Biochemist: The target is a DUF2383 domain-containing protein from Oscillospiraceae, possibly just one domain of it, and the binder is a 65-residue minibinder.

Target: MPEENTEILDEICKVCSMGQEAVNLLLPKVHDDQMRTQLFSQRKTYEQTGYKARQMLEENGEEPKNETGPMKKAMLWSGVQMNTLADSSAEHIAEMMVQGTGMGIISLQQCLNDMPKSSSNARTLAENLIRKEEQTIEQLKGML

Starting design: MKVKDGFLFKYMIAHYIDDEDDLKNLFRILASVLKDYIKEVGDKDKEAVKRAKEILKFIEEILAN

Co-folded model of the target and the binder:
Amino acid sequence: MPEENTEILDEICKVCSMGQEAVNLLLPKVHDDQMRTQLFSQRKTYEQTGYKARQMLEENGEEPKNETGPMKKAMLWSGVQMNTLADSSAEHIAEMMVQGTGMGIISLQQCLNDMPKSSSNARTLAENLIRKEEQTIEQLKGML
Amino acid sequence: MKVKDGFLFKYMIAHYIDDEDDLKNLFRILASVLKDYIKEVGDKDKEAVKRAKEILKFIEEILAN
Repeated sequence: MPEENTEILDEICKVCSMGQEAVNLLLPKVHDDQMRTQLFSQRKTYEQTGYKARQMLEENGEEPKNETGPMKKAMLWSGVQMNTLADSSAEHIAEMMVQGTGMGIISLQQCLNDMPKSSSNARTLAENLIRKEEQTIEQLKGML
Repeated sequence: MKVKDGFLFKYMIAHYIDDEDDLKNLFRILASVLKDYIKEVGDKDKEAVKRAKEILKFIEEILAN
């Protein structure tokens, strides 16, 4: 597998792993049914896309290198807890998710821009995830 | 304040930080922020202070390793 495809797939795994962790940390704080449904949907996207990226890496004898390690999980936990100390409203959680989803889009797009010769399969999976995250932001905007 | 409250989640750009020493420095900043928060809030909101102390203890355990 070309090194550029491996980098794109690693980035997808990283974004999906962090996204799943963020949703898992926020779900216990959500009491609004619409927001809960939104977070379930977003987590499912990360699970499915991350699984595909992992399978593509494994088909070529590789393992994800940039999945969320213990220190990054701890930082994410700390940030979520600190940001919800005074305000855990659905509107605030939607704002947090818009910001986190936007950072994921930036990370994926920067990776694609840096690797213009990457194969269509890995690139397509990343582009599909970006589109789903853009749709997620549109849905979250209605909940701000 | 939304912008100020969002600072800590934006600081969770930590998923883009791969260097362990840089991550530990971020934890030290968060611990400092929590200590100031606990001092500033004090008895005005005992539940928030309790939660802030729990986060601080977690961070201090991370930094001790």

How does the binder sit?

Structural biologist: Its three helices cover a methionine-rich surface. Helix 1 meets target K14, M18, M75 and M103; helix 2 runs along target M71, M75 and M82; helix 3 lies against target A74, W77, S78 and L85. Binder D18, in a loop, forms a salt bridge with target K72. All structures and binding effects here are model predictions, so experiments could disagree.

Biochemist: Tell me whether Y37R with F58A leaves binding better or worse.

Structural biologist: Far worse, as predicted, with no reliable docked structure. Binder Y37 rests on target L85, and binder F58 on target A74 and W77. Losing both rings probably sacrifices hydrophobic contact, though their shares can't be separated.

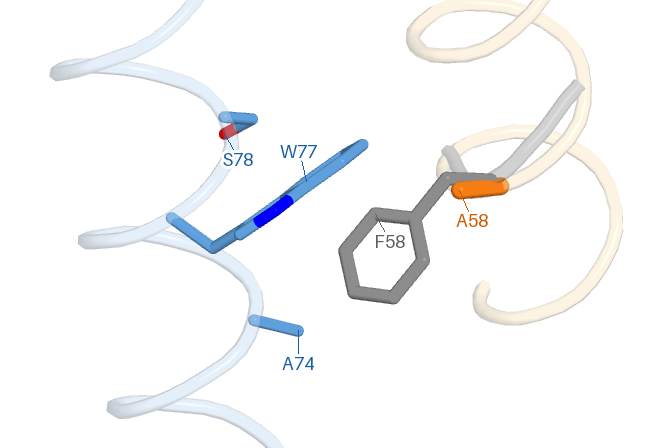
F58A beside target A74, W77 and S78, with the old side chain gray, the new one orange and target residues blue. These views use one predicted model apiece and draw its polar contacts as dashes; some don't hold up in repeat predictions, and the text doesn't count them.

Biochemist: Does E20Y with F58E give better affinity?

Structural biologist: No, far poorer predicted affinity, and again no dependable pose. In the parent sequence, E20 touches target M71. Putting a charge against target W77 could be costly, but the new tyrosine may also contribute.

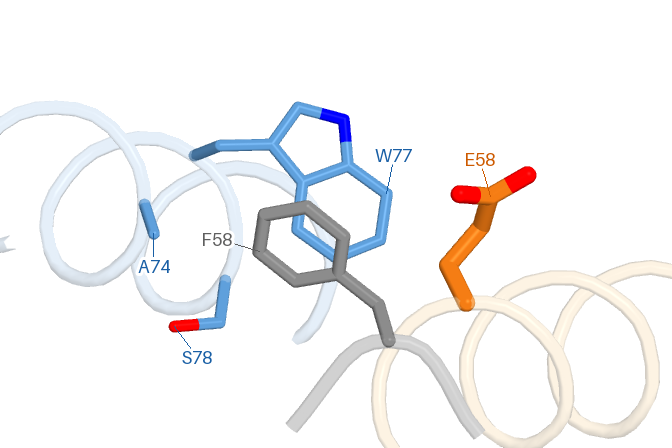
F58E with target A74, W77 and S78.

Biochemist: Good or bad for binding: F9L with F58I?

Structural biologist: Bad, the model says. Binder F9 only grazes the target, and leucine makes no lasting contact. Binder I58 keeps target W77 but loses A74, while binder I55 and I59 lose target S78. Isoleucine may support helix 3 less well than the ring, though F9L clouds that reading.

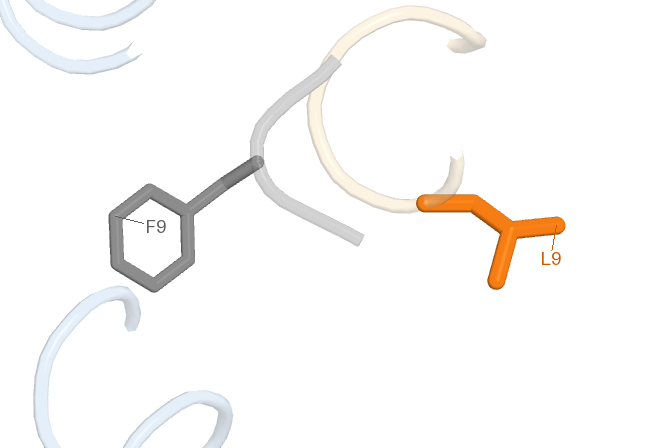
F9L, with the old binder overlaid on the new pose and no target residue near enough to draw.

Biochemist: Would I55M strengthen the grip?

Structural biologist: No, the predicted grip weakens greatly, leaving no trustworthy pose. Binder I55 nestles among target W77, S78, Q81, M82 and L85. Methionine is hydrophobic too, so the site seems to need isoleucine's compact, branched shape.

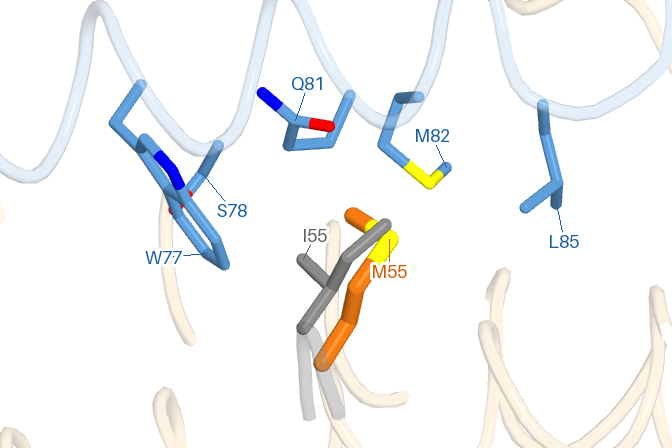
I55M among target W77, S78, Q81, M82 and L85.

Biochemist: I'm curious whether R51Y holds the target more firmly.

Structural biologist: No, much less firmly in the model, which cannot place this mutant confidently. Binder R51 lies against target L85 and hydrogen-bonds to its backbone. A rigid ring probably cannot reproduce that arrangement.

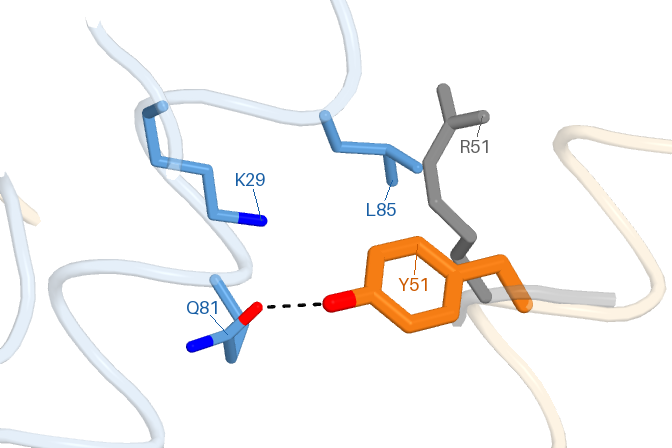
R51Y near target K29, Q81 and L85.

Biochemist: Is binding better or worse with G6Y?

Structural biologist: Neither; predicted binding is about equal. Binder G6, in helix 1, has no persistent contact. Tyrosine reaches target N83, apparently to little benefit, so the starting design remains the parent sequence.

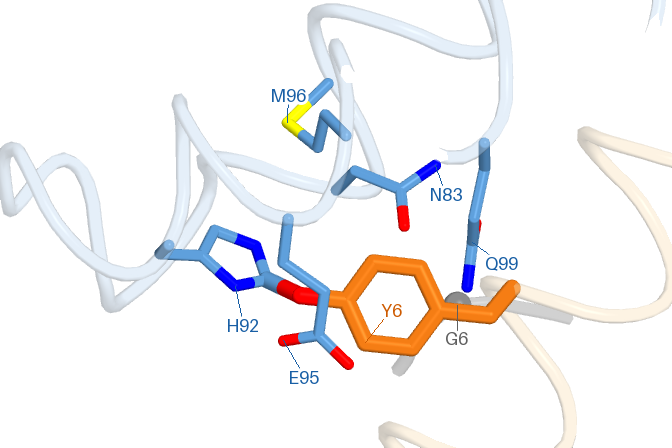
G6Y near target N83, H92, E95, M96 and Q99.

Biochemist: Does H15L improve affinity?

Structural biologist: Yes, predicted affinity improves, and this mutant becomes the parent sequence. Binder H15 contacts target K14 and M18, and its backbone hydrogen-bonds to target K72. Leucine only brushes those three, so the contacts don't explain the gain. Its preference for helices might help.

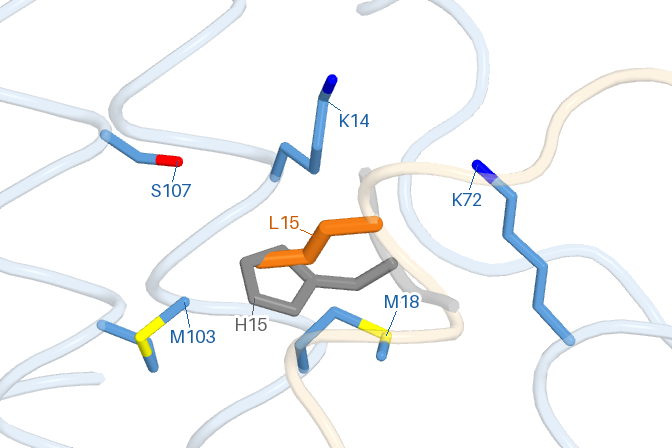
H15L with target K14, M18, K72, M103 and S107.

Biochemist: Is I17Q good or bad for binding?

Structural biologist: Very bad, by prediction. Binder I17, in the loop, just skims target K72, and glutamine loses even that. Helix 1 gains contacts, but binder E20 and L30 lose target M71 and M75, respectively. Perhaps isoleucine helps position helix 2.

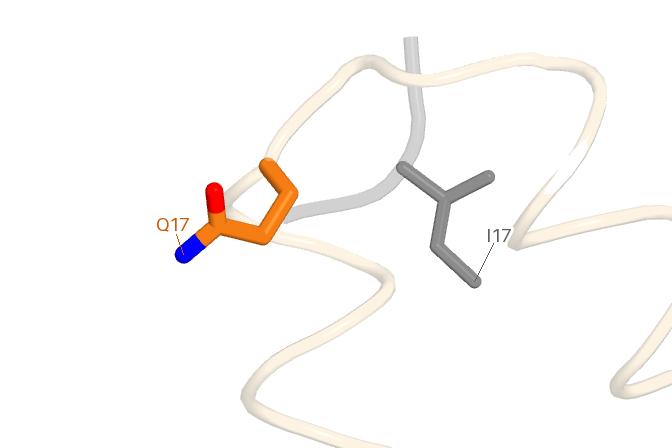
I17Q, with no target residue close enough to draw.

Biochemist: Would I62F tighten the hold?

Structural biologist: No, the modelled hold weakens. Both side chains touch target M71 and A74, so the contacts offer no clear reason. The ring may be too bulky at this end of helix 3.

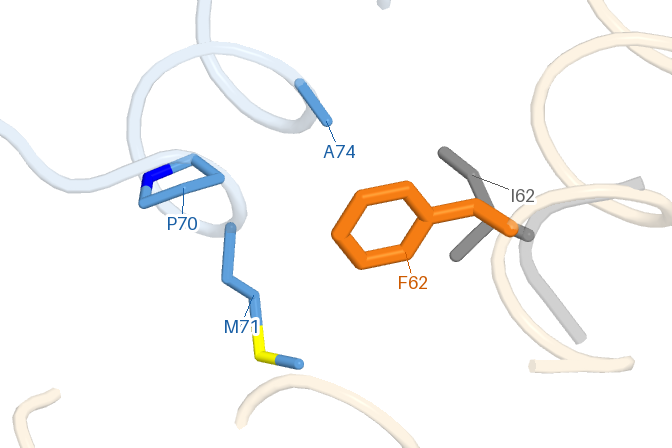
I62F beside target P70, M71 and A74.

Biochemist: I wonder whether L23V with R51V binds more firmly.

Structural biologist: No, far less firmly as computed, without a credible pose. Binder L23 touches target M71, and binder R51 touches target L85, albeit near the like charge of target K29. Both valines shorten the reach, and either could be responsible.

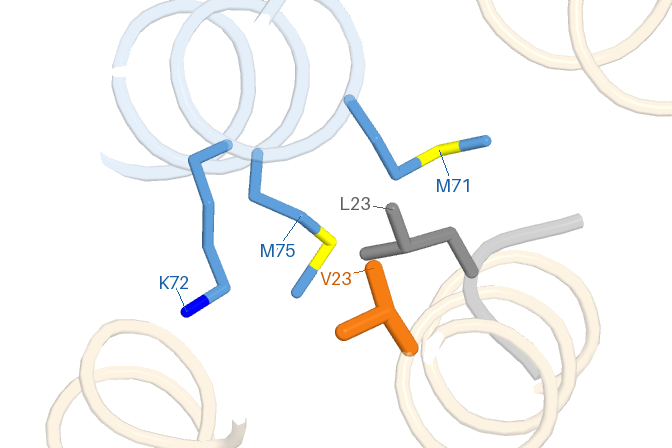
L23V with target M71, K72 and M75.

Biochemist: Tell me whether N25D with L34V binds better or worse.

Structural biologist: Far better, the model predicts, so both mutations carry forward. Binder position 25 stays off the target, and V34 keeps leucine's contact with target M82. The gains are in helix 1: binder Y11 picks up target V80 and a hydrogen bond to the target M96 backbone, while binder M12 reaches target M18. The binder may settle differently, but neither mutation can be credited alone.

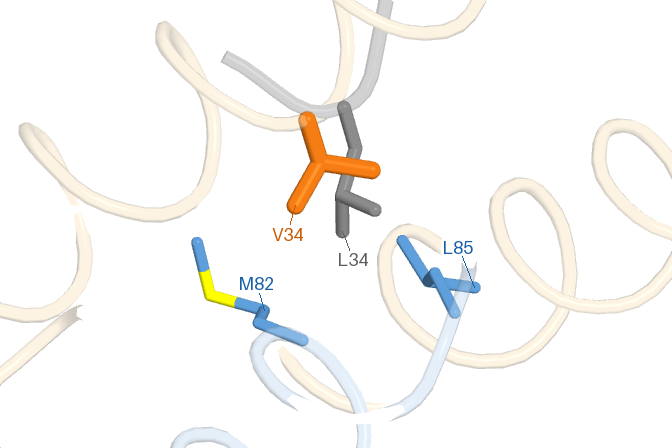
L34V beside target M82 and L85.

Biochemist: Does Y16W with E20L raise affinity?

Structural biologist: No, predicted affinity falls sharply. Tryptophan touches more of the target, adding K14, M18 and G104, but loses tyrosine's hydrogen bond to the target M103 backbone. Binder L20 keeps target M71, while binder Y11 loses target V80 and M96. The larger ring may displace helix 1, though E20L could matter too.

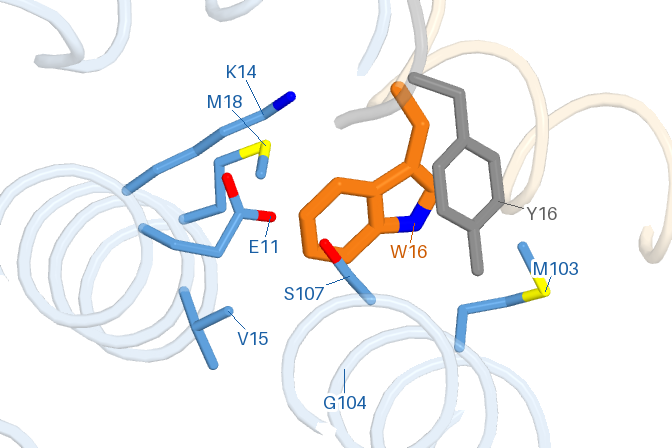
Y16W near target K14, M18, M103, G104 and S107.

Biochemist: Good or bad: K10A?

Structural biologist: Good for predicted binding, and it is kept. Binder K10 lies against target Q99 and M103, whereas alanine meets target M75. Binder V3 gains target M82, L85 and a backbone hydrogen bond with N83, although binder F7 and Y11 shed some contacts. A small side chain seemingly lets helix 1 reseat.

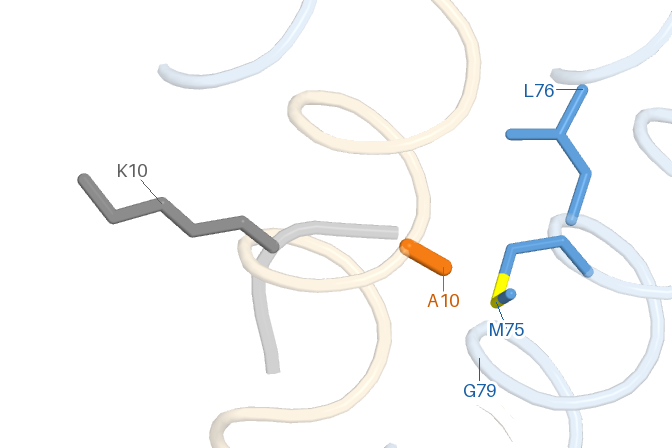
K10A with target M75, L76 and G79, the old binder overlaid on the new pose.

Biochemist: Would K4E with I62N strengthen the grip?

Structural biologist: Yes, the computed grip strengthens, giving a new parent sequence. Binder position 4 keeps its backbone hydrogen bond to target N83, and position 62 still touches target A74. Elsewhere, binder Y16 gains a hydrogen bond to target Q110, and binder I17 and L23 engage target K72, while other contacts lapse, including binder V3's bond to target N83. The benefit looks indirect and can't be assigned to either mutation.

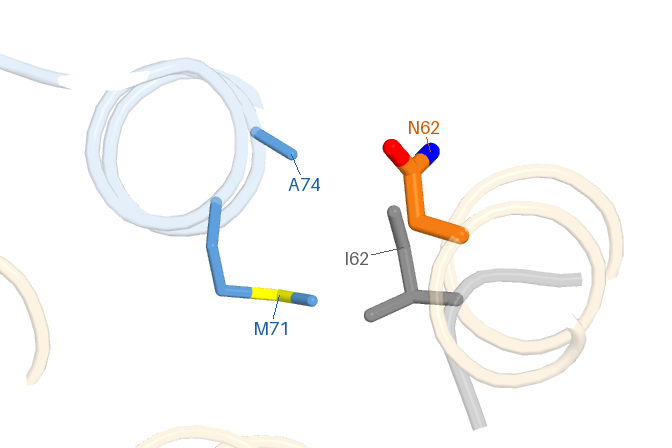
I62N beside target M71 and A74.

Biochemist: I'm curious whether D18E binds the target more firmly.

Structural biologist: No, about as firmly in the prediction, so D18 stays. Both acids form the salt bridge to target K72, suggesting that charge matters more than length. Binder Y11 also reaches target A22, without evident benefit.

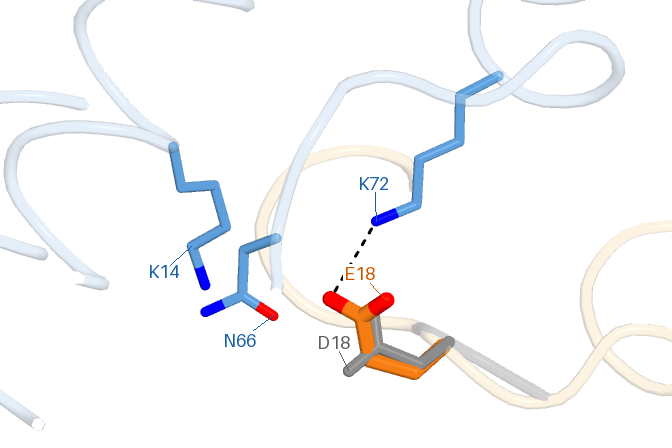
D18E with target K14, N66 and K72.

Biochemist: Does V3A leave binding better or worse?

Structural biologist: Worse, as modelled. Binder V3 sits against target M82 and L85, which alanine scarcely reaches. The lost hydrophobic contact probably outweighs a new one between binder Y11 and target A22.

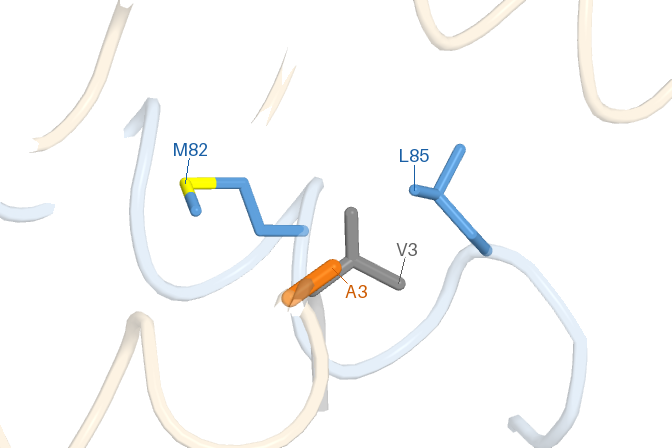
V3A beside target M82 and L85.

Biochemist: Does V3P with D45N give better affinity?

Structural biologist: No, poorer predicted affinity. Proline keeps target M82 and gains a backbone hydrogen bond with target N83, but loses L85. Binder position 45, in a loop, stays clear of the target. As with alanine, missing target L85 may be the cost, though D45N can't be excluded.

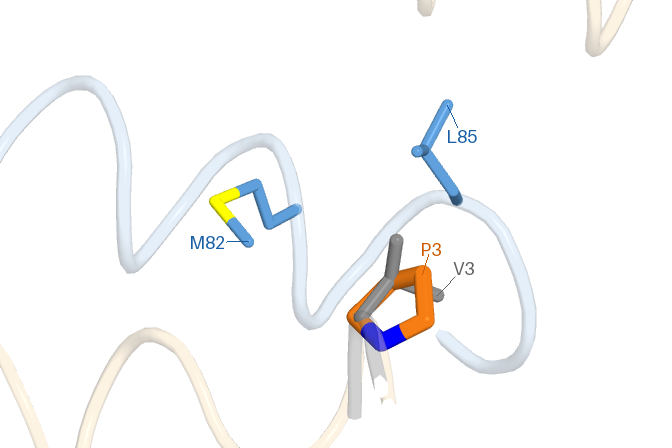
V3P beside target M82 and L85.

Biochemist: Which design comes out best?

Structural biologist: The one carrying K4E, K10A, H15L, N25D, L34V and I62N. It is predicted to bind far better than the starting design, with a confidently modelled interface.

Final design: MKVEDGFLFAYMIALYIDDEDDLKDLFRILASVVKDYIKEVGDKDKEAVKRAKEILKFIEENLAN

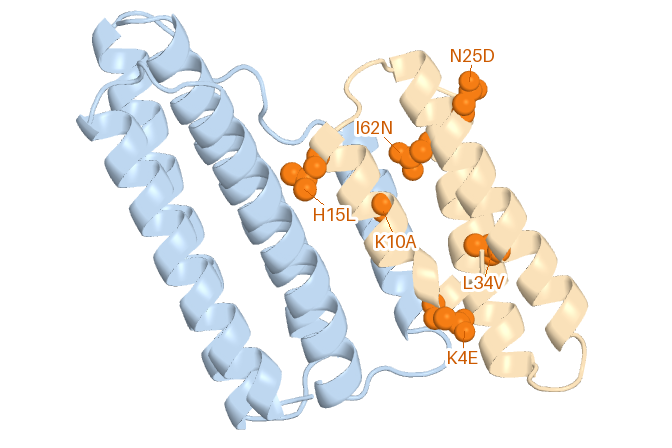
The final complex, with the target pale blue, the binder pale orange and side chains that differ from the start as orange spheres.

Biochemist: So what does this target want from a binder?

Structural biologist: The predictions favor well-fitted hydrophobic side chains along target M71, M75, M82 and L85, supplied by binder V3, L23, F27, L30, V34, Y37 and especially the branched I55. In helix 1, they favor a small residue at 10 and leucine at 15, with binder F7 and Y11 covering the surface around target M96 and M103.

The favored polar contacts are arginine at 51, bonding to the target L85 backbone, and an acid at 18 for target K72. Binder F58, against target W77, and Y16, bonding to target Q110, look worth keeping, though neither is changed alone.

Avoid reshaping positions 51 and 55, shrinking 3, putting glutamine at 17 or adding a ring at 62. Touching more of the target does not by itself improve predicted binding, and the largest gain comes with new contacts away from the mutated residues.